Designing a minibinder for a Corynebacterium CAT RNA binding domain-containing protein

Target sequence: MKIVRVLNNNVVLATRDDGGEVVLTGWGLGFGKKAGQPVDKSKVKQVFVPEHGRNVDNMGSLLASLDLDYVDLATNLVDGVAGALIPHPESATVIALADHIQMSIKGRA

Starting binder: DVLALFYKILKKKVSPNLSEDEILKMWKEILYSLVEVLMEKYGDIFTEEEIKEGILKYVREEMGKIFSDEKIEFIVKNVFKYYKERRKQ

Folding the sequences together gives this model.
Amino acid sequence: MKIVRVLNNNVVLATRDDGGEVVLTGWGLGFGKKAGQPVDKSKVKQVFVPEHGRNVDNMGSLLASLDLDYVDLATNLVDGVAGALIPHPESATVIALADHIQMSIKGRA
Amino acid sequence: DVLALFYKILKKKVSPNLSEDEILKMWKEILYSLVEVLMEKYGDIFTEEEIKEGILKYVREEMGKIFSDEKIEFIVKNVFKYYKERRKQ
């Protein structure tokens, strides 16, 4: 995978070997990296695939605005429930949940 | 483990000294967010009862050490009741 754009230290837009664009998250994944460089696969925690040819840049911007701890929590919640209902939950579902949780927790402060 | 991640988030983002009631309230808010998102994304594919049962099964598996089955059922049912009241007919 090659980096298309570094969004922050932990979130990058990348192209898979098949040409598909994805957003990758992981601690330090974008630190010291530039567009065109290979992704350090050892630092990739999650791969987010855009649905229905949707704009990957919008998905990347949303993920970059989120604390990865909330993304991790949302992933665990969706994967846990989806194992009972939905075998392949969409990236948009995880991101929407992470955003809702983050807004709820911050709104209390 | 979702519980470990939940407590990590609470300690880092809210307060290390939350009461049991505050912790429970925050779990209810997280479950409400889960209900909203799943109903929005999958409400046309699954019935409300199917989504509720999936959430109940998951919460029992993850929270069964902390909450009784009765309390888990009460929390999830109340979260769904609140969700339905917000939607209006």

All structures and binding outcomes here were predicted by computer rather than measured.

1. With E29K, L34R and L38F, the predicted complex was far less stable, so the starting binder remained the incumbent. Binder E29 had formed a salt bridge with target R108, while L34 and L38 lay against target L97 and V81. No reliable pose emerged. Charge repulsion, a buried arginine or an oversized ring could each have been responsible.

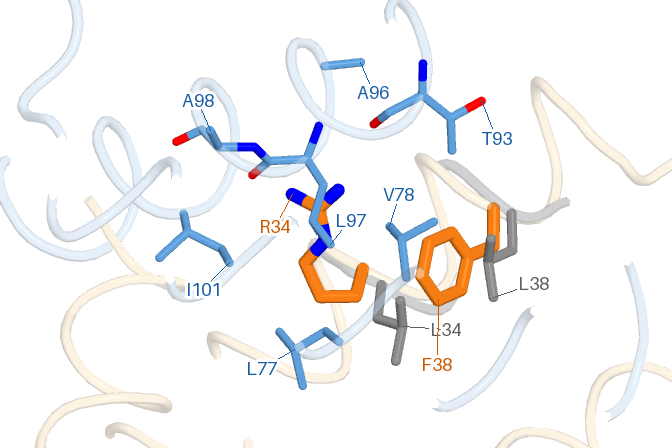
L34R and L38F overlaid on the earlier pose near target L77, L97 and I101, with old side chains gray, new ones orange and target residues blue. Throughout, dashed lines are the polar contacts of just the one model drawn; only those that persist from model to model count as bonds in the text.

2. The effect of V2P, K13E and E50K was improved predicted binding, making this design the incumbent. Binder K13 had paired with target D67. E13 instead paired with K106, hydrogen-bonded to Y70 and touched I105, while binder K12 picked up D67. That plausibly outweighed placing an acid near D67. P2 kept the contact with target N76 and K50 settled against L85, so the credit could not be assigned.

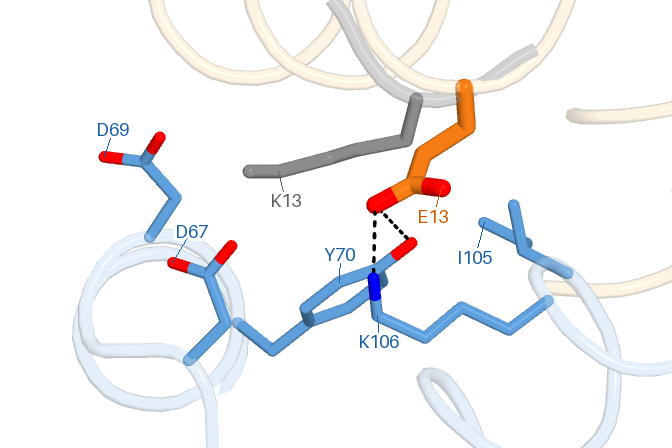
K13E among target D67, Y70, I105 and K106.

3. Between the incumbent and a design with P2A, V37L and L38A, the better predicted binder was the incumbent, by far. Binder P2 had touched target N76, V37 had met A96 and L97, and L38 had covered V81. The model could not place the variant with confidence. Enlarging one hydrophobic residue while shrinking its neighbor may have spoiled the fit of helix 2.

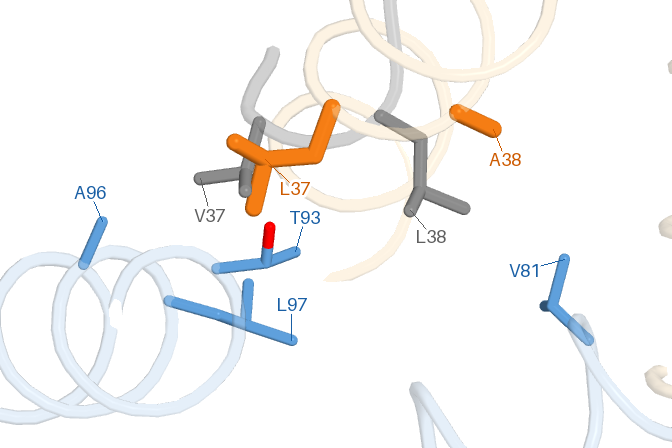
V37L and L38A near target V81, A96 and L97.

4. The design carrying L5I and E29I was the stronger predicted binder and became the incumbent. Binder I5 kept target D72 and L73 but let go of D69. I29 traded the salt bridge to target R108 for nonpolar contact with S104, I105 and R108, and binder E13 gained a backbone hydrogen bond with R108. Covering that patch may have been worth more than an exposed ion pair, though neither swap was tested alone.

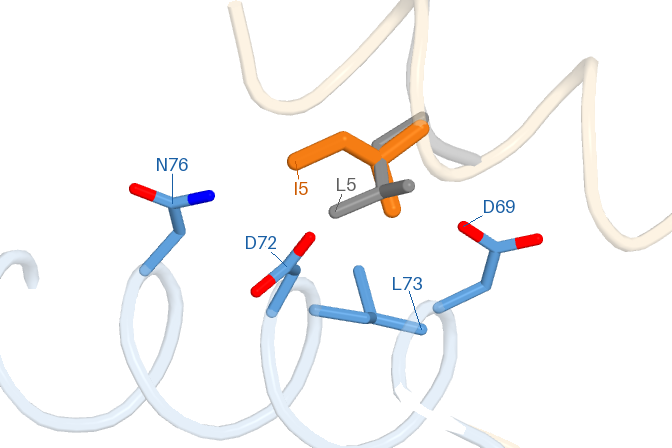
L5I beside target D69, D72, L73 and N76.

5. For G54P with I55T, predicted affinity stayed level, and the incumbent was kept. Binder T55 largely withdrew from target V81, which I55 had covered, while P54 and L34 came into contact with it. These neighbors may have compensated for the smaller, more polar threonine.

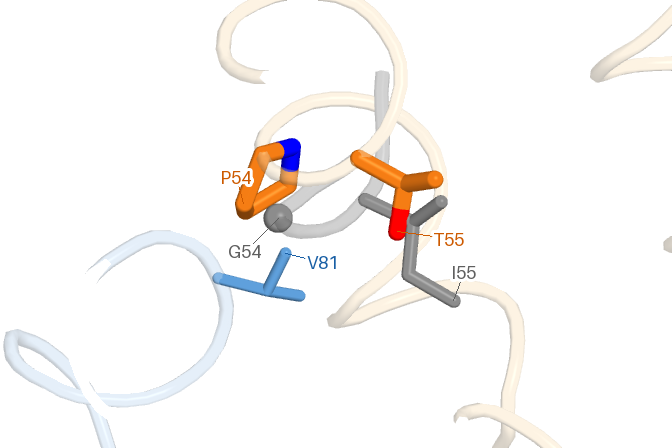
G54P and I55T around target V81.

6. With K8E and E13R in place, predicted binding was far weaker than the incumbent's. Binder position 8 lost its salt bridge to target D69 and made no lasting contact. R13 paired with target D67 but gave up the K106 salt bridge and the hydrogen bonds with Y70 and R108. Both charge reversals plausibly hurt, putting an acid near D69 and a base beside K106.

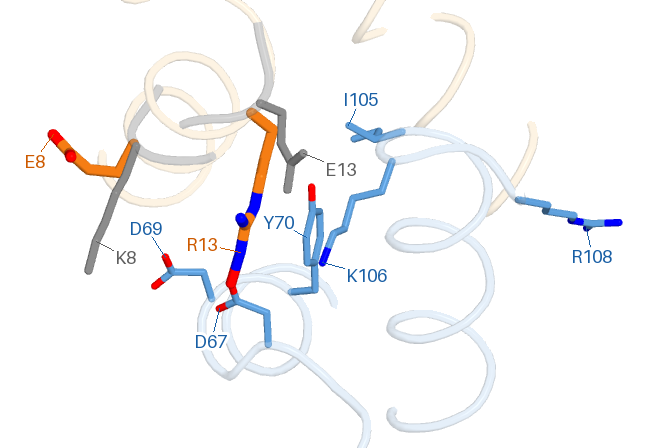
E13R and K8E near target D67, D69, Y70 and K106.

7. Given K8R, G54P and V79S, the modelled complex was about as stable as before, and the incumbent stayed. Binder R8 preserved the salt bridge to target D69, as a like-charged replacement can. P54 reached target V81 and L85 while binder K50 left L85, perhaps an even trade. Binder position 79 had no persistent contact in either form.

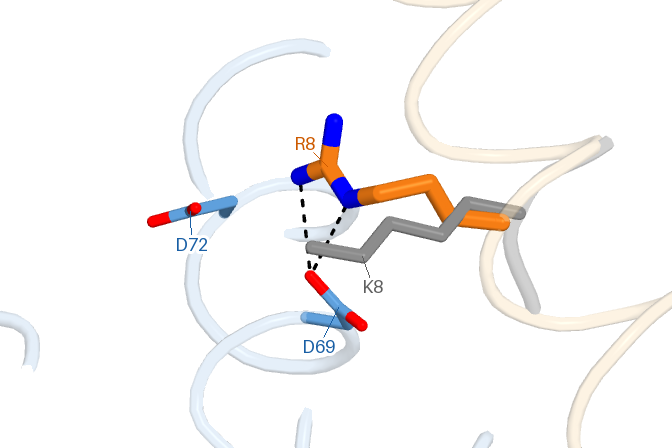
K8R beside target D69 and D72.

8. P2H and I55V left predicted binding comparable to the incumbent's and were not kept. Binder H2 touched target N76 as proline had, and V55 still met V81. Both positions seemed to tolerate some change in size.

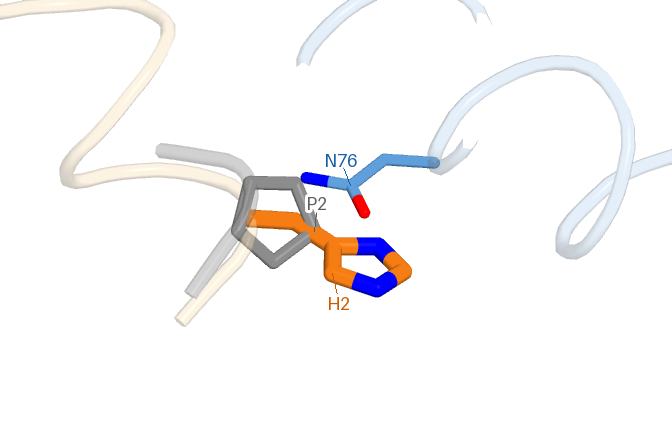
P2H next to target N76.

9. Of the incumbent and a design with K8E, S33N and Y42Q, the incumbent was predicted to bind better. Binder E8 again lost target D69, while Q42 kept the tyrosine's contact with I86. S33 had hydrogen-bonded to target H100, but N33 bonded to S104 instead, and binder I29 lost S104 and I105. The larger asparagine may have displaced that neighbor, though K8E could also explain the decline.

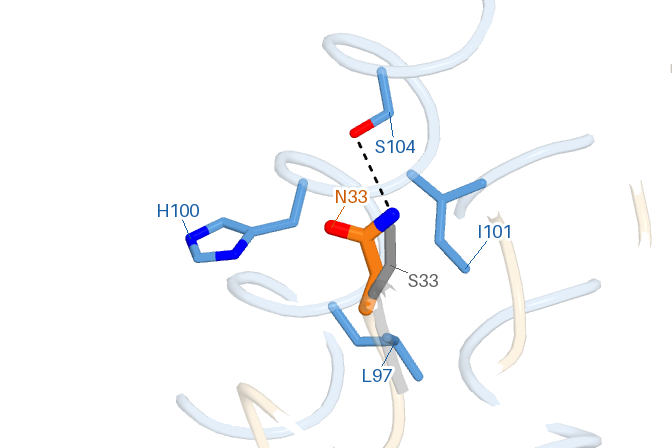
S33N among target H100, I101 and S104.

10. The design with E13N, K25E and K65G was a weaker predicted binder than the incumbent. Binder N13 retained the hydrogen bond to target Y70 but lost I105, K106 and R108, and an amide cannot form a salt bridge. That loss apparently outweighed a new ion pair between binder E25 and target R108. Binder position 65 stayed out of contact.

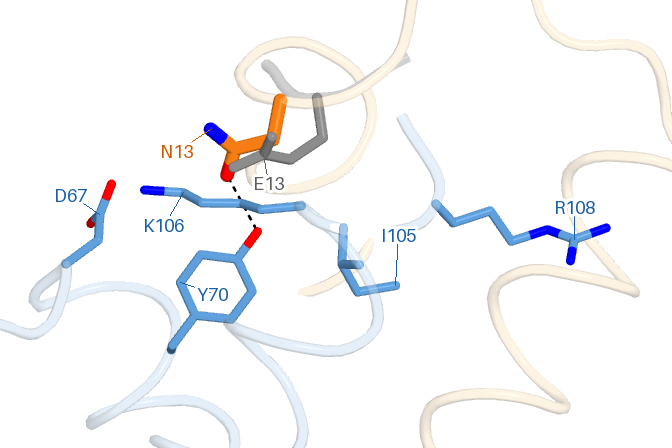
E13N near target Y70, I105, K106 and R108.

11. For E13I, V37L and Y42L, predicted affinity fell sharply from the incumbent's. Binder I13 lay against target D69 and Y70 with none of the glutamate's polar bonds. L37 kept target L97 but exchanged A96 and H100 for T93, while L42 added L85 to I86. V37L had also been in design 3, hinting that leucine fitted poorly there, although the change at 13 was an equally plausible cause.

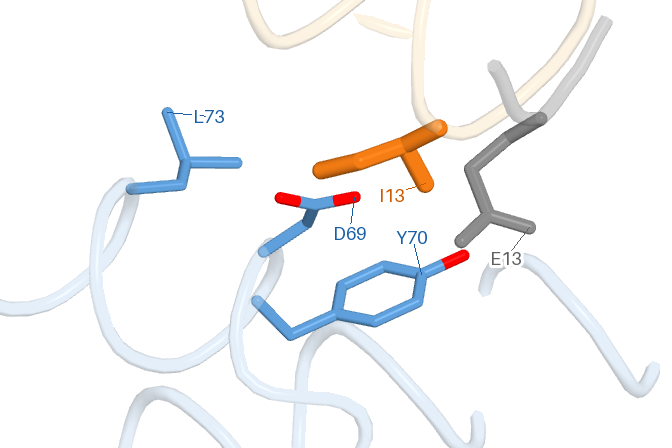
E13I near target D69, Y70 and L73, with the old binder overlaid on the new pose.

12. With I5A and Y58D, predicted binding was about the same, so the incumbent stood. Binder A5 still touched target D72 and L73, and D58 kept G80 and V81 but lost L77. Binder K8 also lost its salt bridge to target D69. The contacts did not explain why these losses cost so little.

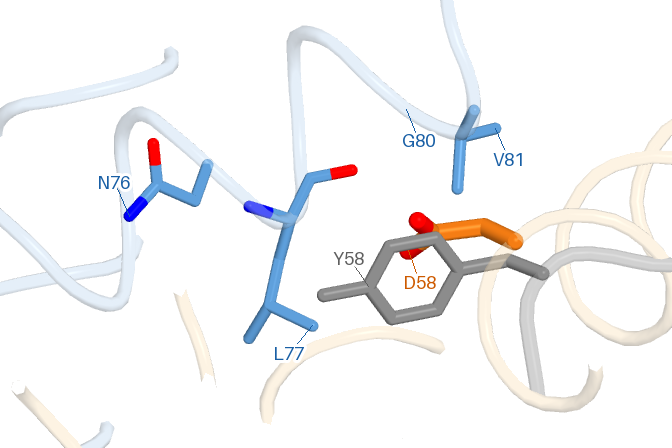
Y58D near target L77, G80 and V81.

13. Once the binder acquired I9L and I55L, the predicted complex was less stable than the incumbent's. Binder L9 met the same target residues as before, D69, Y70 and L73, but L55 only grazed V81. Binder I29 and V37 lost target I105 and A96, respectively. Since T55 had also let go of V81 without a net penalty, altered branching at position 9 was a reasonable suspect, though unproven.

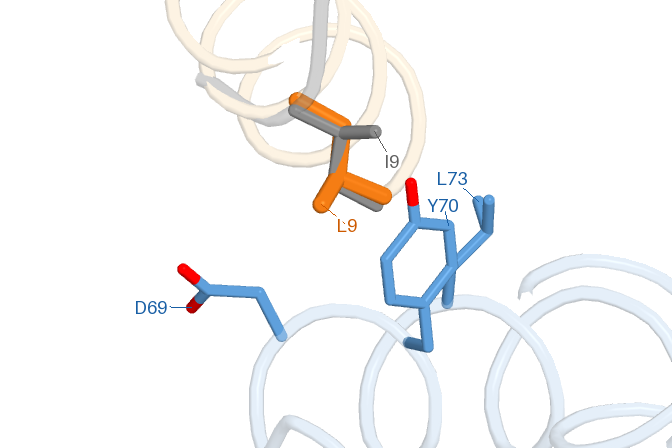
I9L against target D69, Y70 and L73.

14. E13D, L34M and E36D reduced predicted binding relative to the incumbent. Binder D13 kept its charge and its hydrogen bond to target Y70, but lost the K106 salt bridge, along with I105 and R108, and sat near acidic D67. Aspartate was probably too short. Binder M34 added target V81 to L77 and L97, and D36 hydrogen-bonded to H100, without rescuing the design.

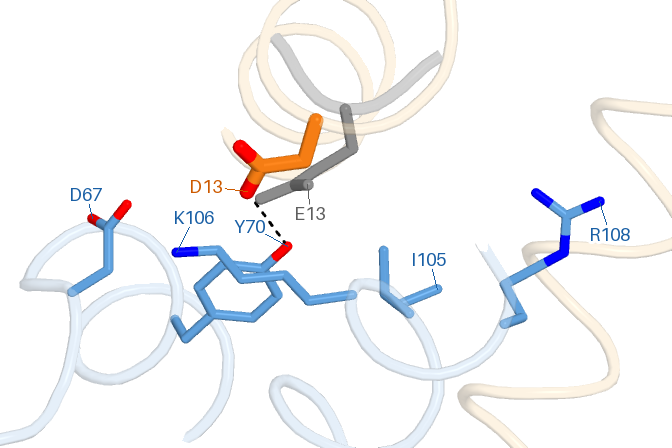
E13D among target D67, Y70, K106 and R108.

15. Compared with a design bearing I5R, I29T and S33N, the incumbent was the better predicted binder. Binder R5 gained a salt bridge to target D72. T29 hydrogen-bonded to target R108 but gave up isoleucine's nonpolar contacts with S104, I105 and R108, and N33 again switched its hydrogen bond from H100 to S104. The new polar bonds seemingly did not repay the lost hydrophobic cover.

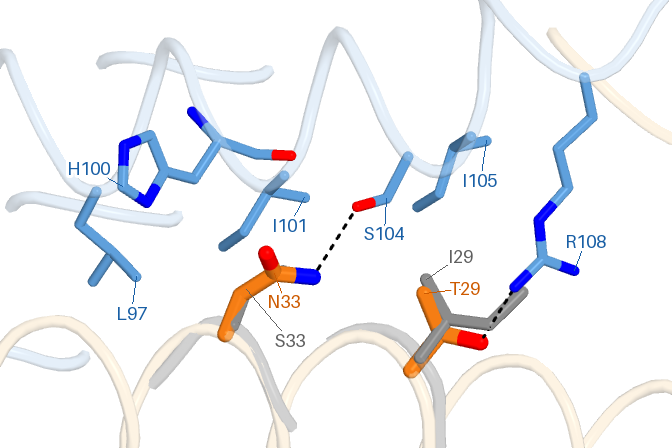
S33N and I29T near target H100, S104, I105 and R108.

16. The design with K41T, F46I and K50G was predicted to bind neither more nor less strongly, leaving the incumbent in place. Binder T41 traded a salt bridge with target E90 for contact with T93, I46 kept L85 but lost I86, and G50 mostly released L85. Binder Y42 gained a hydrogen bond to target T93, which may have offset these losses.

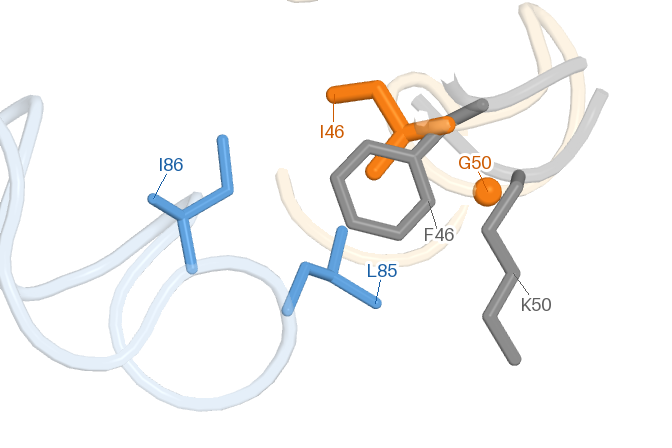
F46I and K50G beside target L85 and I86.

17. For K8R with K25E, predicted affinity held level, and the incumbent was retained. Binder R8 again paired with target D69. Position 25 had no lasting contact with either charge, so the R108 salt bridge seen in design 10 did not appear to be dependable.

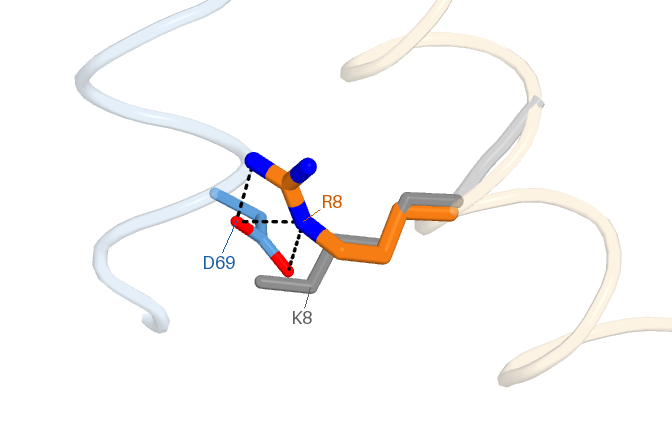
K8R beside target D69.

The best overall was design 4, carrying V2P, L5I, K13E, E29I and E50K. It had a confidently modelled interface and was predicted to bind far better than the start.

Final binder: DPLAIFYKILKKEVSPNLSEDEILKMWKIILYSLVEVLMEKYGDIFTEEKIKEGILKYVREEMGKIFSDEKIEFIVKNVFKYYKERRKQ

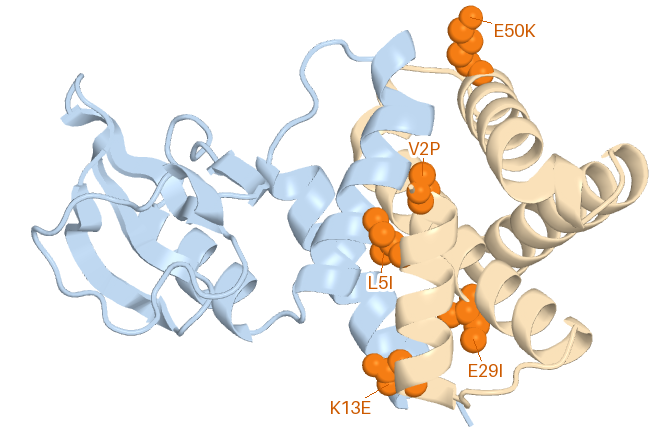
The final complex, with the target pale blue, the binder pale orange and the changed side chains as orange spheres.

Since swaps always came in groups, the preferences at single positions were inferred. The predictions favored a hydrophobic center, with binder I9 and I30 against target L73, L34 against L77 and L97, V37 against A96 and L97, and L38 against V81. Isoleucine at binder 29 extended that surface over target I105, and a small serine at 33 suited H100.

Beside this center, the predictions favored glutamate at binder 13, long enough to pair with target K106 while bonding to Y70. Every design that replaced it fared worse. Basic residues at binder 8 and 12 suited target D69 and D67, and either lysine or arginine served at 8. Binder positions 2, 41, 46, 50, 54 and 58 were more forgiving.

The predictions argued against an acid at binder 8, leucine at 9 or 37, asparagine at 33, a charged or polar residue at 29, and drastic changes of charge or size at 34 and 38. Extra salt bridges elsewhere did not make up for disturbing these positions.